A minibinder against a bacterial sigma-70 region 2 protein

A tyrosine, sharing one face of a helix with a methionine and a leucine, was the most distinctive residue of an otherwise arginine-rich site. It belonged to the target, a bacterial RNA polymerase sigma-70 region 2 domain-containing protein, and opposite it lay a 63-residue minibinder with two helices and an acidic tail. All structures were computed, and each change in binding reflected a model's assessment of the interface rather than a measurement.

Target sequence: MWSQLTRPSLLARLRDGHDELAWREFDQRYRDLIVRYARQSGLQPADAEDVRQVVMMNLARAMPGFQYDPGRGRFRGYLGRVVRNAVRRHQRGQGARFLELGHDLAEASGMADPIWDREWMLHHYRRAMGTVRRGFEARSVSVFDRILAGDPVQEVATDFDLTVQAVHKVKQRIRRRLQDLVARQVAEEDGL

Starting binder sequence: MAKKYVKKMMKEVAKDMMDELKPLKKLIKKFKGSKNAKELEKRYKEVEKDSKYFQALAEEDDD

The first variant was Y5V+E59D. Binder Y5, in the first helix, lay against target R74 and V186 and hydrogen-bonded to R76, while the backbone of E59, in the tail, bonded to target R175. Introducing the pair brought a decline in predicted binding, and the starting design remained the current lead. The variant could not be placed reliably on the target, so neither edit could be singled out.

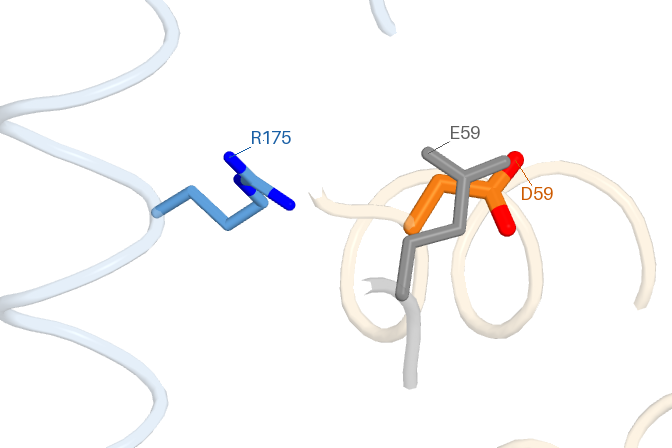
E59D is shown beside target R175, with the old side chain gray, the new one orange and the target blue. Only one of the repeated predictions is pictured each time, with dashes for its possible hydrogen bonds; only those that persist from model to model count as bonds in the text.

Next came D50Y, in the second helix, where the aspartate only grazed target L122. Relative to the current lead, predicted affinity was greatly raised, and the edit was carried forward. The new tyrosine rested on target L122 and Y125, and binder E46 gained a salt bridge to target R126. A broad ring probably covered this hydrophobic surface as a short, charged side chain could not.

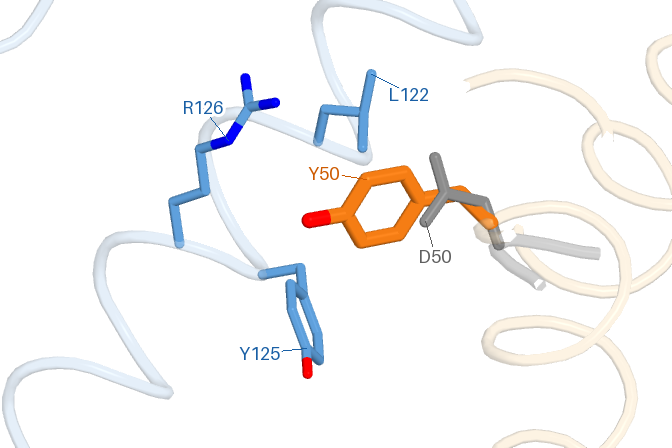
D50Y is shown with target L122, Y125 and R126.

L57F+D61E altered a second-helix leucine that touched target Y125, R175 and L178, and a tail aspartate paired with target R175 and R176. Incorporating both scarcely altered modelled affinity, and neither was kept. F57 retained target Y125 and L178 and reached V182, whereas E61 touched target R176 but formed neither salt bridge. The first helix also lost some packing, so gains and losses may have cancelled.

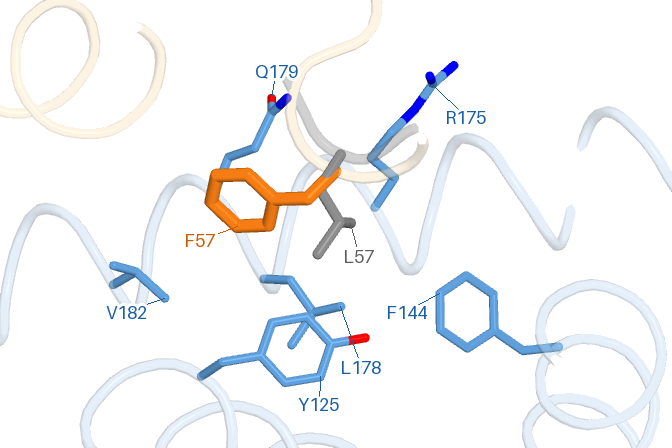
L57F is shown among target Y125, F144, R175, L178, Q179 and V182.

In M9F+E59K, the first-helix methionine had rested on target R76, D117 and W120, and the glutamate's backbone had bonded to target R175. With these edits included, the binder was predicted to underperform the current lead. K59 kept the backbone bond and F9 added target M121, but the binder shifted, parting its Y5 from target W120 and its V13 from target R118. The rigid ring may have displaced its neighbors, although it was never tested alone.

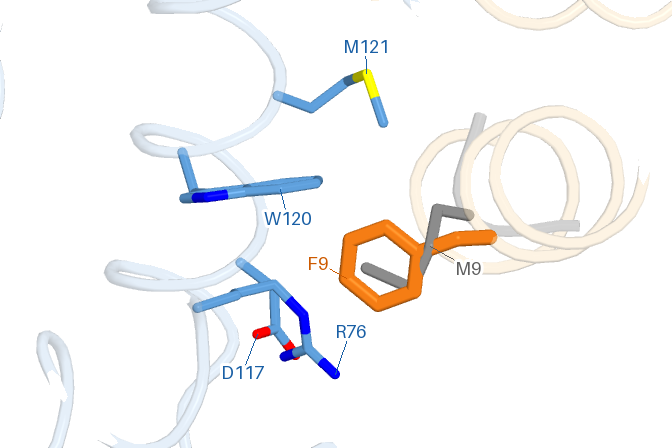
M9F is shown with target R76, D117, W120 and M121.

L40Y replaced a second-helix leucine that had no lasting contact with the target. Introducing it gave no real shift in computed binding, and the leucine stayed. The tyrosine found no consistent partner either, which likely explained the result. Binder D61 lost its salt bridges to target R175 and R176 at no evident cost.

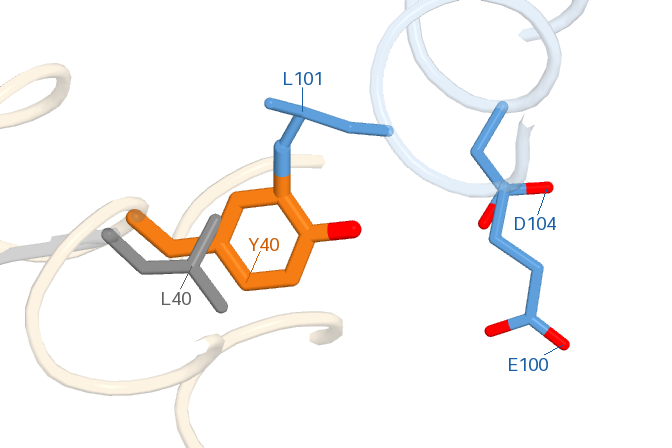
L40Y is shown with target E100, L101 and D104.

V6Q concerned a first-helix valine seated against target V182 and V186. Compared with the current lead, expected affinity was sharply lowered. No dependable bound arrangement emerged. A plausible reason was that a longer, polar amide fitted poorly against two valines, which offered no side-chain hydrogen bonds to repay the loss of surrounding water.

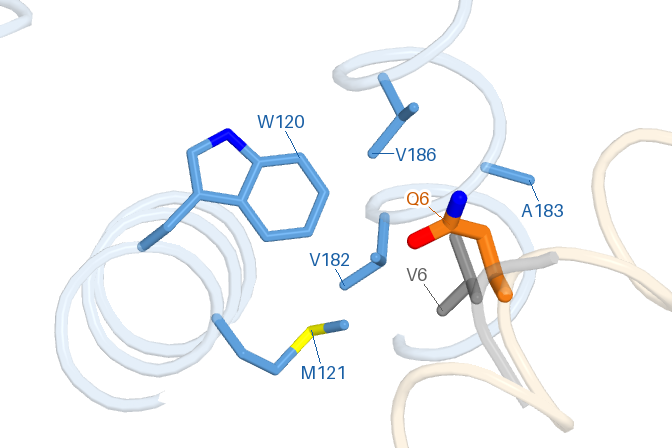
V6Q is shown with target W120, M121, V182, A183 and V186.

E46Y+A56G changed the second helix, where E46 formed salt bridges with target R36 and R126 near the like-charged E119, and A56 just brushed target R175. Incorporating the pair greatly reduced predicted affinity. The binder's placement became uncertain. Lost charge pairing or a helix loosened by glycine could each have contributed.

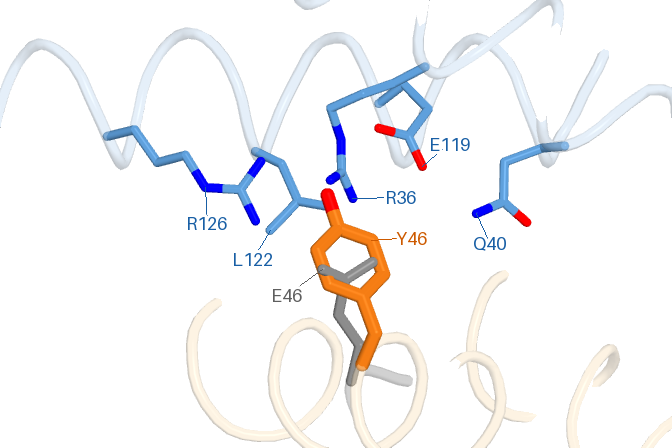
E46Y, laid onto the earlier design's pose, is shown with target R36, Q40, E119, L122 and R126.

K3H+F54W involved both helices. Binder K3 made only glancing contact with target D180 and A183, while F54 sat on target M121, L122 and Y125. With both edits present, the binder was expected to fall far short of the current lead. The model settled on no reliable complex. Tryptophan may have been too bulky for the phenylalanine's place, but a part for the histidine could not be excluded.

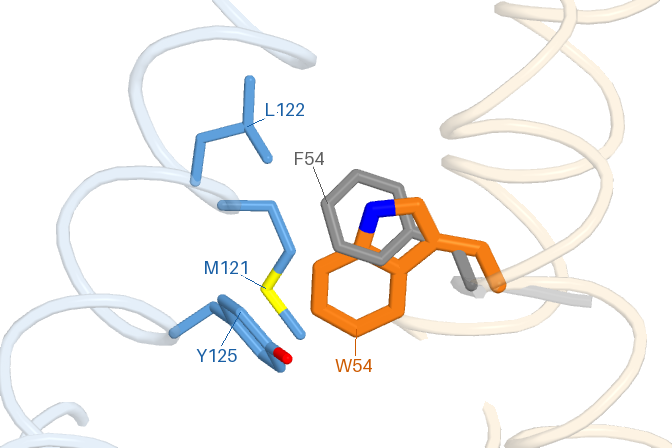
F54W is shown with target M121, L122 and Y125.

D61L removed the tail carboxylate that touched target Q172 and paired with R175 and R176. Its introduction brought a decline in modelled binding. The leucine lay against target Q179 instead, and binder E59 lost its backbone bond to target R175. Since D61's salt bridges had vanished harmlessly in other variants, the likelier cause was a wider rearrangement of the tail around a nonpolar residue.

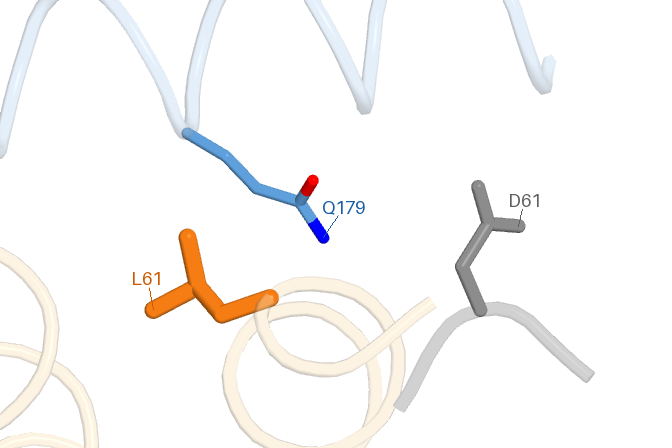
D61L is shown beside target Q179, with the old binder laid onto the new pose.

R43K exchanged a second-helix arginine that hydrogen-bonded to target Q40 and lay near the positive charge of target R118. Against the current lead, predicted affinity was neither clearly raised nor lowered, and the arginine stayed. The lysine hardly reached target Q40, and binder E46 drew away from target R36 and E119. Those peripheral polar contacts apparently had little net value.

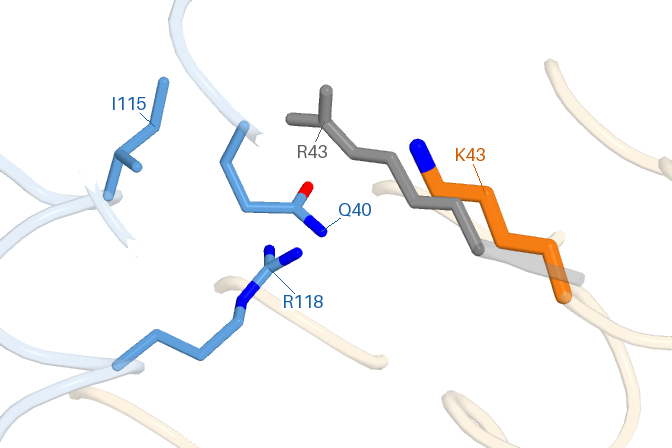
R43K is shown with target Q40, I115 and R118.

E59W+D63Y put two aromatic residues in the tail, where E59 held target R175 through its backbone and D63 had no regular partner. Incorporating them left computed affinity essentially unaltered, and they were not retained. W59 preserved the bond, as a main-chain interaction would allow, and Y63 remained unengaged. The salt bridges of binder D61 again disappeared without apparent penalty.

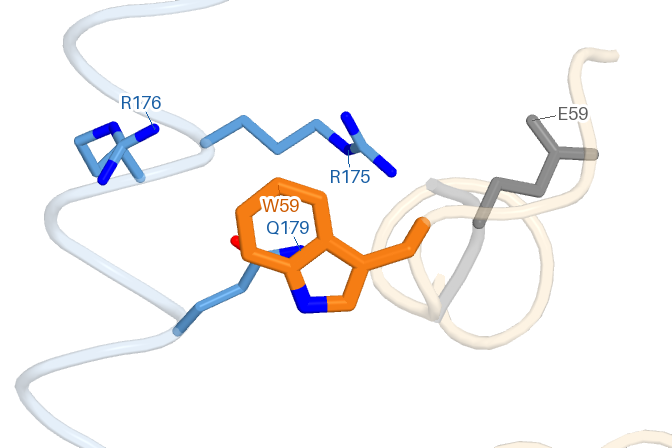
E59W is shown with target R175, R176 and Q179.

Y50M returned to the binder tyrosine lying across target L122 and Y125. As long as methionine stood there, the binder was predicted to trail the current lead. M50 still reached both residues, but binder R43 lost its hydrogen bond to target Q40, and E46 its salt bridge to target R36. A slender, flexible chain probably covered the patch less fully than a ring.

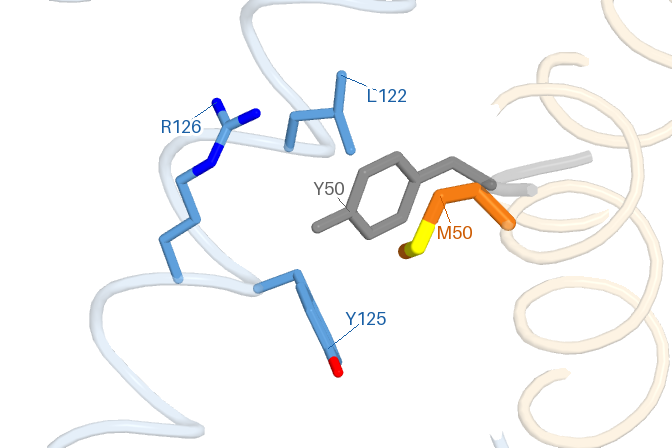
Y50M is shown with target L122, Y125 and R126.

Y50V gave the same contact with target L122 and Y125 to a short, branched residue. Introducing it produced a large decline in predicted binding. Valine touched only L122, and several contacts elsewhere were lost. Together, aspartate, valine, methionine and tyrosine suggested that hydrophobicity alone was insufficient: the side chain had to reach target Y125, and the ring did so most effectively.

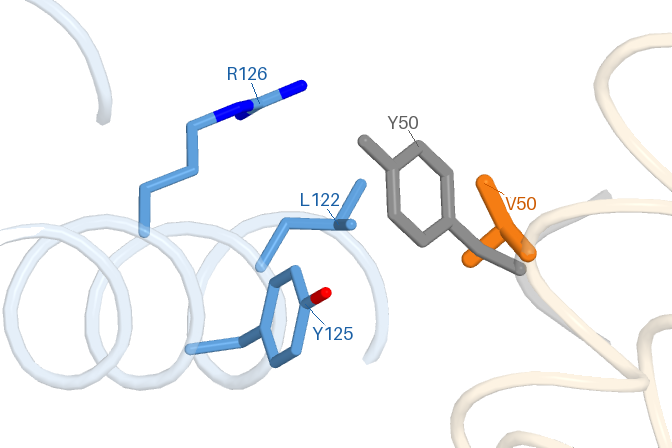
Y50V is shown with target L122, Y125 and R126.

D16N+A56I changed a first-helix aspartate resting on target P114 and the second-helix alanine that skimmed target R175. Relative to the current lead, modelled affinity was raised, and both edits were carried forward. N16 now met target M111, and I56 lay against target L148. Binder K3 and K7 also reached target Q179, and binder L27 reached target L101. Added hydrophobic contact or the removal of a charge might have helped, but their shares could not be separated.

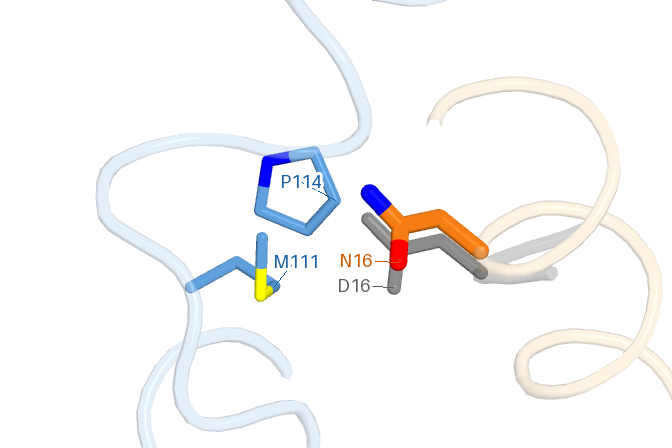
D16N is shown with target M111 and P114.

A2M+M17L lay in the first helix, where A2 touched target A183 and M17 lay along target R118. Incorporating the pair reduced expected affinity. M2 extended to target V186 and A187, and L17 kept target R118, but binder V13 lost target D117 and binder R43 lost target Q40. These contacts did not reveal which edit was responsible.

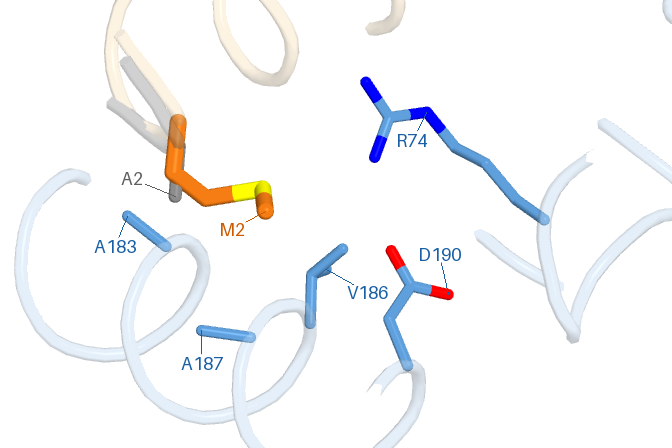
A2M is shown with target R74, A183, V186, A187 and D190.

V13A trimmed a first-helix valine set against target D117, R118 and M121. With alanine included, the binder was predicted to track the current lead closely, and the valine stayed. A13 kept only target M121. Binder V6 and M10 gained target Q179 while other contacts near the start of the helix lapsed, suggesting a compensating adjustment.

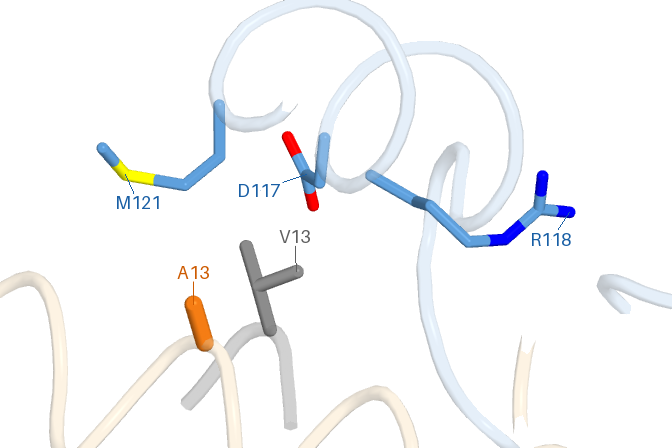
V13A is shown with target D117, R118 and M121.

The best design overall was D16N+D50Y+A56I, which had a confidently modelled interface and far better predicted binding than the starting binder.

Final binder sequence: MAKKYVKKMMKEVAKNMMDELKPLKKLIKKFKGSKNAKELEKRYKEVEKYSKYFQILAEEDDD

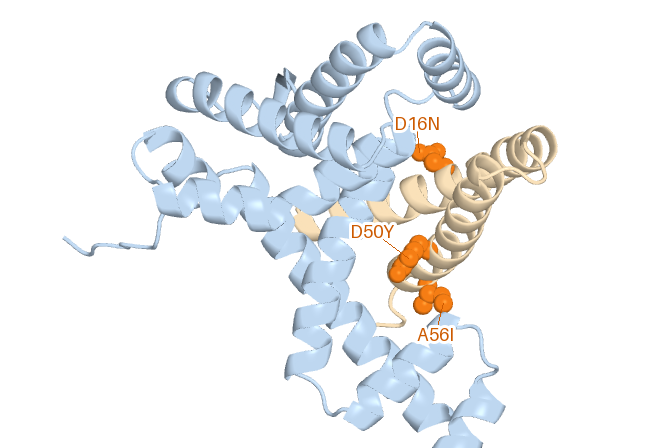
The final complex is shown with the target pale blue, the binder pale orange and the side chains that differ from the start as orange spheres.

The predictions favored hydrophobic cover over target M121, L122 and Y125, supplied by binder Y50, Y53, F54 and L57, with tyrosine the best residue tried at position 50. They also favored a small nonpolar residue at binder position 6, against target V182 and V186, while binder M9 and M10 continued that nonpolar face. Asparagine at 16 and isoleucine at 56 were favored as a pair. An acidic residue at binder position 61 suited the region around target R175 and R176, although its salt bridges appeared dispensable. The predictions argued against glutamine at binder position 6, a short side chain at 50 and leucine at 61. Less certainly, because these edits came in pairs, they discouraged enlarging binder M9 or F54, replacing Y5 or E46, and placing glycine at 56.